# Designing a minibinder for a Eubacterium sigma-70 region 4 domain-containing protein

Target sequence: MAEKGSLLAEIEIEKRMLEALEHKRDRIISKLGPGASQSTSYIDADNIHGSSTRAFEAYLPEMVENERKIGDCKAAIETYEKLLGTIQYQINLVDSKKNKIIYLKYYVGLKNAEIAQKLGTSVQYVKNVLAENKGPK

Starting binder sequence: SEFEEFLENVRDLFEDAVEDARRGGPRPFREYDDDGSYERVEGDNAEDYIQFLLNPVLKDLRFYLEFFSDALSDEEKEQLQDLMDELKEIADE

Computed backbone of the complex, before any changes:
């Protein structure tokens, strides 16, 4: 789990929210499904009072609000990902392997073995770096 | 310098996001409880959302300053703190 309140943590939350909103979109669309085709048997073209018309009107405010929320989630994710990438690039320029180990341990929250695997180094090297850099003092 | 370009890039990205949010009007944001749970609320204007954008950026910059202080000169630490103050000012107008 990424550090609470960090850019990475907020991105993860926004992505889960976006997924939920997209599932809701699918549910709303399913409520407008084949029922709309039943209107083809109506007798009076000037009066569109079929149940599919009323179902659409009942769901339109929910659809519009849901799409607004989707847009807001995507905007937040895009902003956060650009900022996170900029900061990560800078951190990697200073001392790529040592700084990557500190970042993966304390910011991302990975286990030592996961860090070693990700960076292509030994678990003992990871332990040595972390012993020398025990976090904030 | 490369460090100064980093600071400018962060500032510019945040400033662009603030400008976009102000143009877009009220947006939902998250309010966090003491136990870390949250609810999504509709703000009255873009400013609540802008504070929501600001806080994680400041968190990450503080992490960088705190954990990589040995890799930063005294001047670079001051510039990073100045950036954090500047981002707060951008969020305030």

All structures here are models, and the effects on binding are predictions that no experiment has checked.

## The binder's second helix and its neighbors

The first step makes G36A in the binder's second strand and V57F in its second helix, and the modelled interface deteriorates sharply. Position 36 trades a marginal contact with target Lys4 for one with Ala20. Phe57 rests against target Leu83, which valine only grazed, but binder Arg30 and Tyr32 lose their polar links to target Glu10. The added bulk may displace the strands, though either mutation could be responsible.

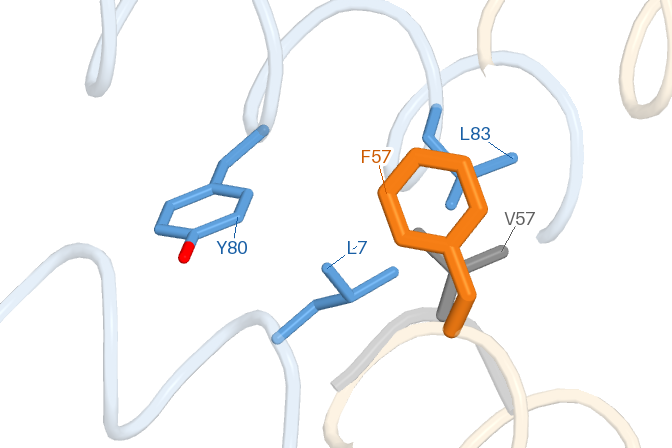
V57F near target Leu7, Tyr80 and Leu83, with the old side chain in gray, the new one in orange and target residues in blue. Throughout, dashed lines are the polar contacts of just the one model drawn; the text counts only contacts that most of the models share.

Y38V, in the second strand, and F67M, in the second helix, together rank about level with the incumbent, still the starting design. Val38 gives up tyrosine's contact with target Ile13. Met67 keeps target Ile102, Gly135 and Pro136 but loses Tyr106. Neither aromatic ring seems essential, and neither mutation is kept.

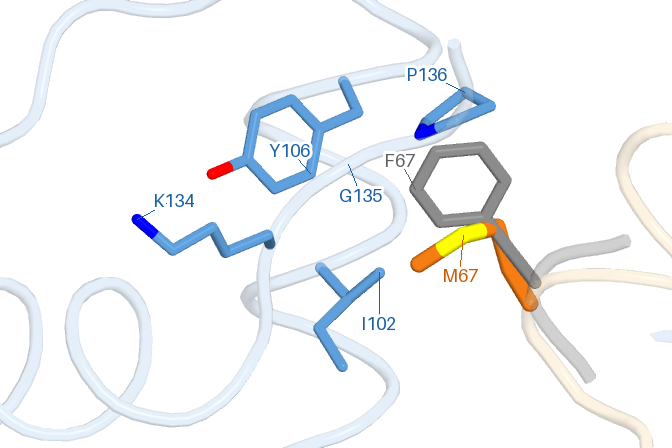
F67M with target Ile102, Tyr106, Lys134, Gly135 and Pro136.

With L13E in the first helix and Y49W in the second, the predicted effect is positive, and the pair enters the incumbent. Glu13 lies against target Lys82 and Leu83, as leucine did, and adds a hydrogen bond to Thr86. Where Tyr49 only brushed target Asp72 and Ala76, the broader tryptophan settles against Ala76 and Tyr80. Both new interactions are plausible contributors.

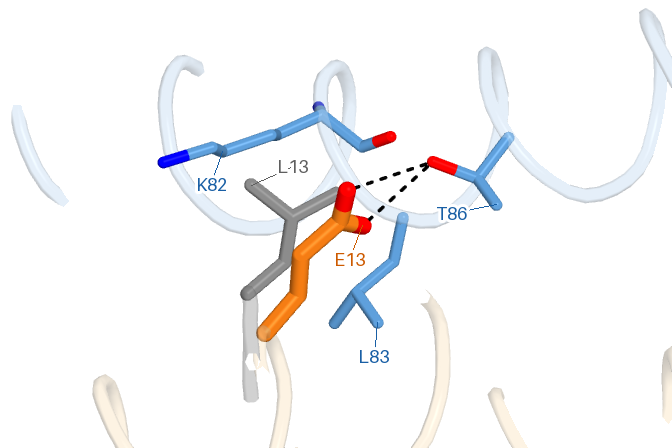
L13E beside target Lys82, Leu83 and Thr86.

Pairing F29R and E39S, one in each strand, leaves the ranking essentially unchanged, so the incumbent stays. Phe29 lay against target Met17 and Lys69, whereas arginine only skims Glu14. Position 39 has no lasting target contact as either residue. The phenylalanine's packing appears dispensable.

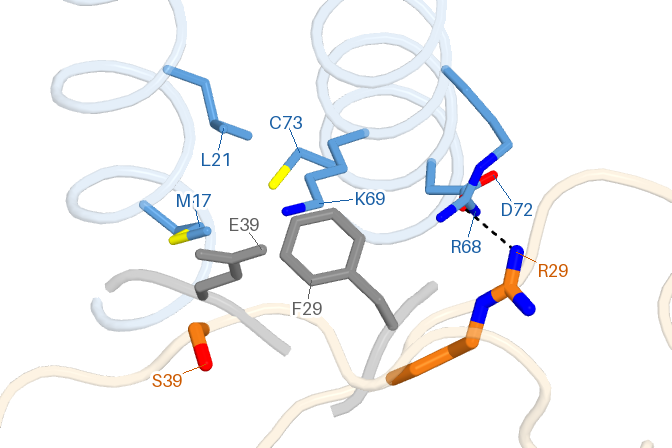
F29R and E39S with target Met17, Leu21, Arg68, Lys69, Asp72 and Cys73.

Next come A46P and P56L, both in the second helix, and the modelled interface improves. Position 46 stays clear of the target. Leu56 keeps proline's contacts with target Leu7 and Glu10 and extends to Gly5, Ser6 and Tyr80, while binder Trp49 gains a hydrogen bond to Tyr80. Leucine probably fills this space more fully and suits a helix better, although Pro46 may contribute indirectly. Both are carried forward.

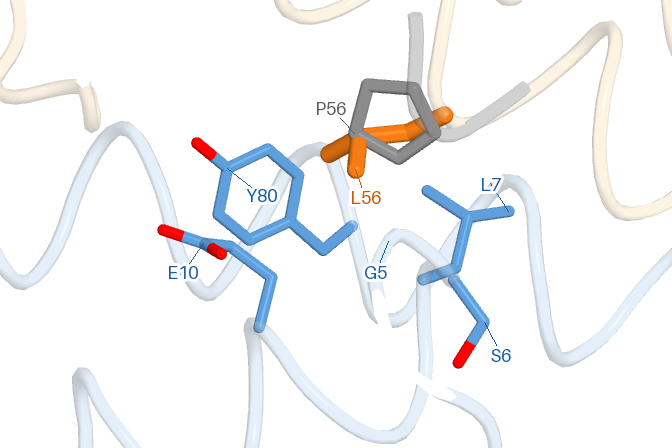
P56L among target Gly5, Ser6, Leu7, Glu10 and Tyr80.

## The first helix and the area around target Glu3 to Glu14

The combination of F6S in the first helix and F63N in the second ranks worse and is dropped. Phe6 covered target Thr86, Ile87 and Gln90; serine instead meets Tyr89 and hydrogen-bonds to Gln90. Asn63 hydrogen-bonds to target Glu3 and retains Tyr107, but loses Tyr103 and Tyr106. The new polar bonds apparently cannot repay the lost aromatic packing.

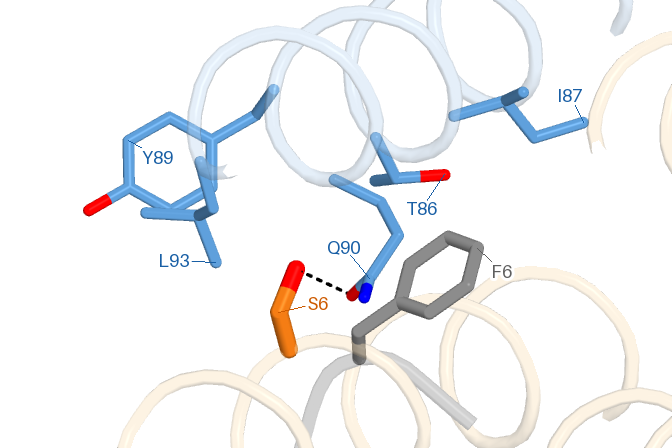
F6S with target Thr86, Ile87, Tyr89, Gln90 and Leu93.

Introducing V10D in the first helix and F52E in the second is computed to be strongly unfavorable. Like valine, Asp10 makes only glancing contact with target Leu83, Thr86 and Ile87, but it brings a charge to a largely nonpolar patch. Glu52 replaces a ring resting on target Glu10 with a like charge. Poor solvation and repulsion could each explain why the pair fails to displace the incumbent.

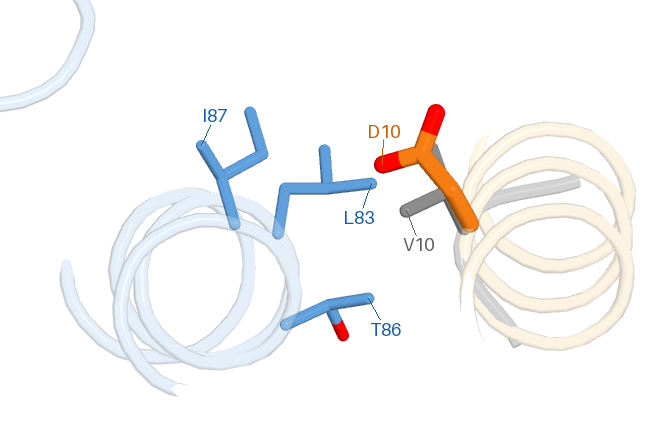
V10D near target Leu83, Thr86 and Ile87.

For F14Q in the first helix and K59R in the second, the predicted effect is negative, and both are discarded. Position 14 hardly reaches target Leu83 before or after. Arg59 preserves lysine's salt bridge to target Glu3 and its contact with Gly5, but loses a hydrogen bond to the Lys4 backbone. These small differences do not clearly explain the result; Phe14 may help support the binder's own fold.

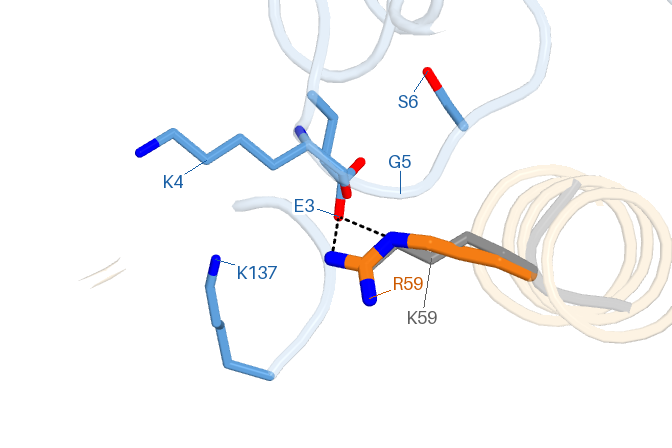
K59R beside target Glu3, Lys4, Gly5, Ser6 and Lys137.

When R30Y in the first strand accompanies F52Y, the design ranks worse than the incumbent and is set aside. Tyr30 still touches target Ile13 and hydrogen-bonds to Glu14, but arginine's salt bridge to Glu10 is gone. Tyr52 keeps its ring against that same glutamate and adds a hydrogen bond to it. Neutral donors may be a poor substitute for a positive charge at this acidic patch.

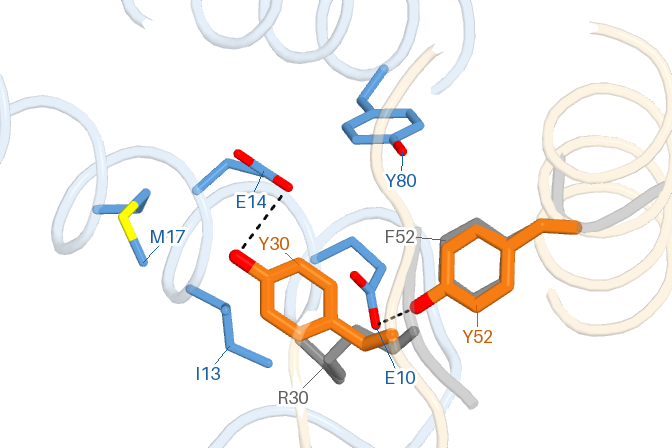
R30Y and F52Y with target Glu10, Ile13, Glu14, Met17 and Tyr80.

## The far end of the second helix and the strands

A step combining Y38Q and F67V is computed to be favorable and becomes the incumbent. Position 38 has only a faint contact with target Ile13 either way. Val67 loses a backbone hydrogen bond to target Asn99, yet keeps Ile102 and Pro136 and now nestles against Asn99 and Tyr103. Together with the neutral methionine step, this suggests that the site needs nonpolar character more than a large ring, though valine's own effect is not isolated.

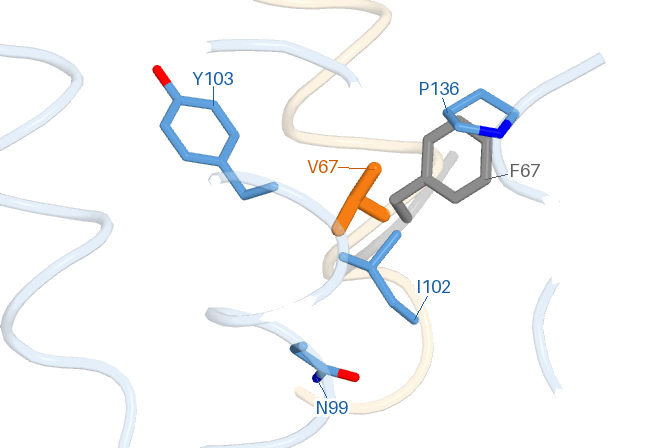
F67V among target Asn99, Ile102, Tyr103 and Pro136.

E2I, at the start of the first helix, and E66L, in the second, have no appreciable predicted effect and are not adopted. Ile2 is as loosely associated with target Gln90 and Leu93 as glutamate was, and Leu66 simply takes over the contact with Pro136. These peripheral positions seem to offer little extra surface to bury.

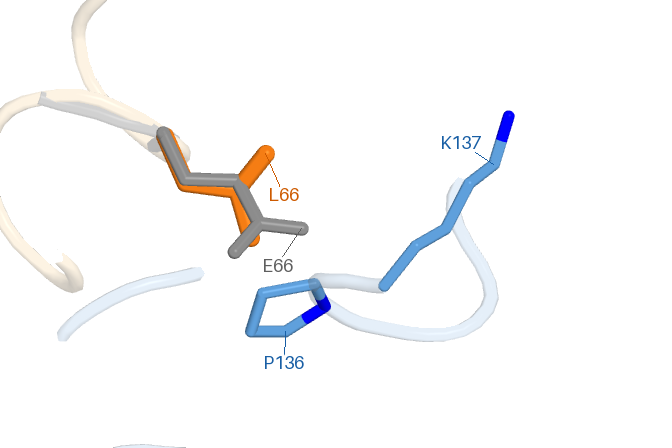
E66L near target Pro136 and Lys137.

At the same positions, E2N and E66K also rank alongside the incumbent, which stays. Asn2 only grazes target Gln90. Lys66 retains target Pro136 and reaches Lys137, hydrogen-bonding to its backbone. A bond at such an exposed edge probably offers little advantage over bonding to water.

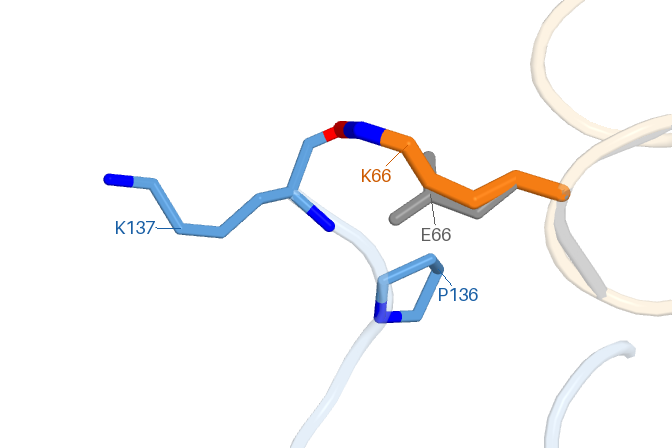
E66K with target Pro136 and Lys137.

Combining E66K with V41K in the second strand leaves the modelled interface about as good as before, and neither is retained. Position 41 has no stable target contact as valine or lysine, and this time Lys66 touches only Pro136. Binder Arg40 loses its salt bridge to target Glu14 and its contact with Met17, without evident cost.

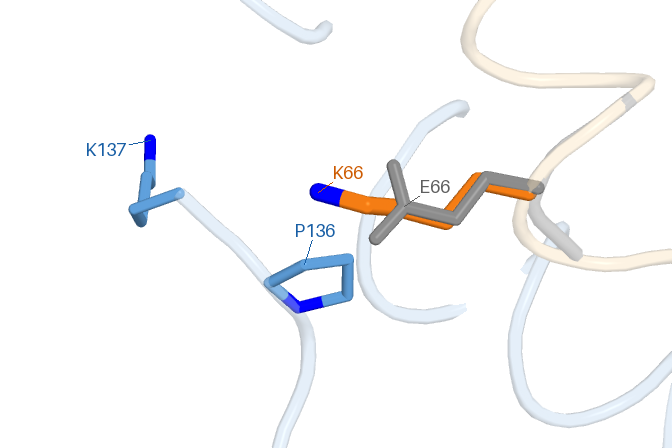
E66K next to target Pro136 and Lys137.

For Y32Q and R40K, one in each strand, the predicted effect is neutral, and the incumbent holds. Gln32 abandons tyrosine's contact with target Lys4, and Lys40 keeps neither arginine's bridge to Glu14 nor its contact with Met17. As the preceding step also suggests, this edge of the interface probably contributes little.

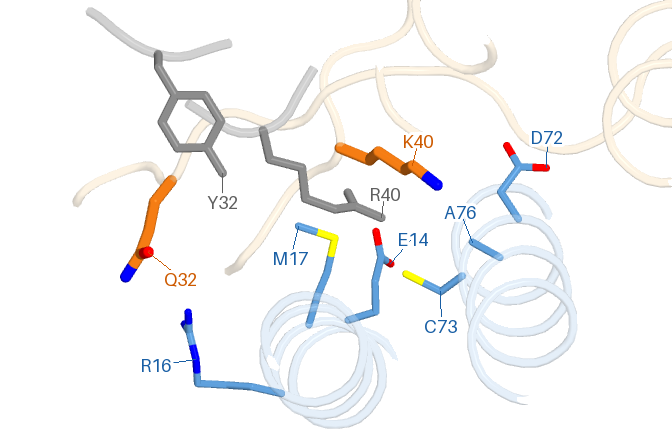
R40K and Y32Q, with the old binder overlaid on the new pose, and target Glu14, Arg16, Met17, Asp72, Cys73 and Ala76.

## The second helix against target Ile91 to Tyr107

Under R30E and F63L, the modelled interface deteriorates, and the pair is rejected. Glu30 still touches target Ile13, but puts a negative charge beside Glu10 and Glu14, both formerly bridged by arginine. Leu63 keeps only target Tyr107, losing Glu3, Tyr106 and Pro136. Repulsion and reduced packing are both credible causes, consistent with the earlier replacements at these positions.

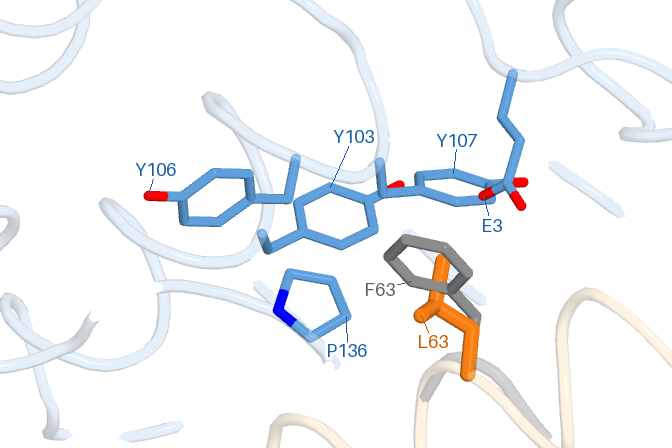
F63L with target Glu3, Tyr103, Tyr106, Tyr107 and Pro136.

E13S with F68D, in the second helix, ranks far worse and is not kept. Ser13 retains target Leu83 but loses Lys82 and the hydrogen bond to Thr86. Phe68 sat among target Ile91, Val94, Asn99, Lys100 and Tyr103; aspartate keeps only Val94 and a hydrogen bond to Asn99. Putting a small charged group in this largely nonpolar pocket is probably costly, though the serine may share responsibility.

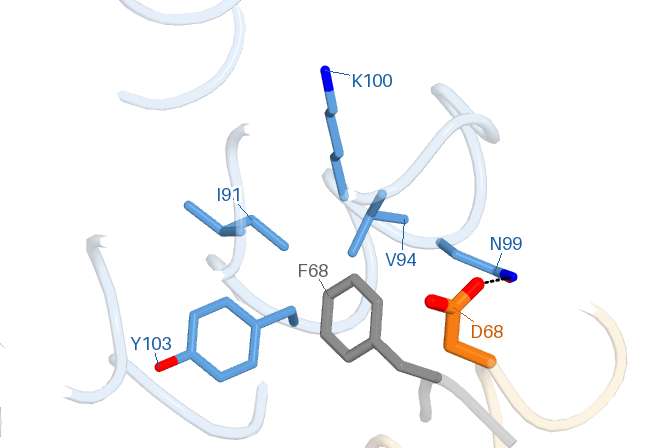
F68D among target Ile91, Val94, Asn99, Lys100 and Tyr103.

Joining E13S to D60V, also in the second helix, gives a strongly negative predicted effect, and the incumbent remains. The variant cannot be placed reliably on the target, so its contacts are unknown. Asp60 lay against target Leu7 and Tyr107, hydrogen-bonding to the backbone of the former and to the latter. Valine's side chain can form neither bond, which may remove an anchor. Because E13S appears here and in the preceding step, its share remains unresolved.

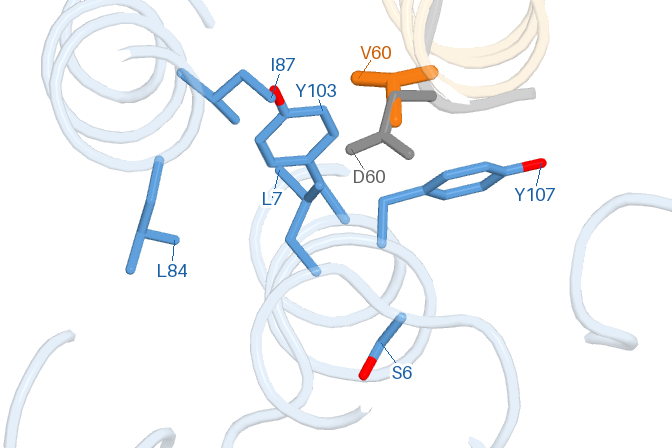
D60V with target Ser6, Leu7, Leu84, Ile87, Tyr103 and Tyr107.

## What the target wants from a binder

The best design carries L13E, Y38Q, A46P, Y49W, P56L and F67V. It ranks far better than the start, and its interface is predicted with confidence.

Final binder sequence: SEFEEFLENVRDEFEDAVEDARRGGPRPFREYDDDGSQERVEGDNPEDWIQFLLNLVLKDLRFYLEVFSDALSDEEKEQLQDLMDELKEIADE

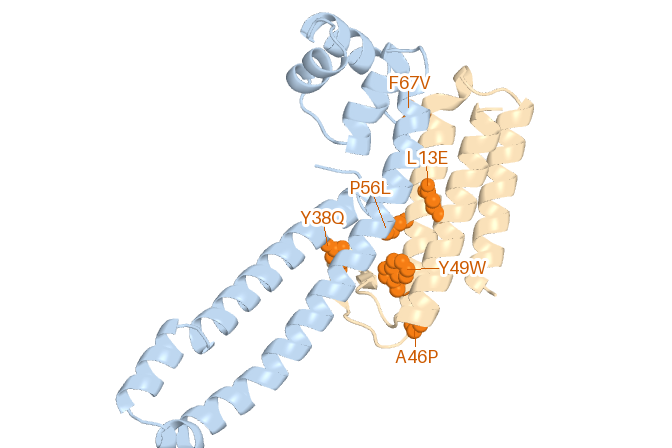
The whole final complex, with the target in pale blue, the binder in pale orange and side chains that differ from the start as orange spheres.

Since mutations came in pairs, the preferences of single positions are inferences. The predictions favor a largely nonpolar face on the binder's second helix: tryptophan at 49 and leucine at 56 around target Tyr80, phenylalanine at 63 against Tyr106 and Tyr107, a compact valine at 67 against Ile102, and phenylalanine at 68 by Ile91 and Val94. On the first helix, they favor keeping Phe6 over target Ile87.

The favored polar residues have specific partners: binder Asp60 with target Tyr107 and the Leu7 backbone, Glu13 with target Thr86, Lys59 with target Glu3, and Arg30 with target Glu10 and Glu14. Binder positions 2, 29, 32, 38 to 41 and 66 appear tolerant.

The models argue against acidic side chains at binder positions 30 and 52, which face target Glu10, and at 10 and 68, which face nonpolar surfaces. They also suggest avoiding a bulky ring at 57, shrinking the aromatics at 6 and 63, or removing the hydrogen-bonding side chain at 60.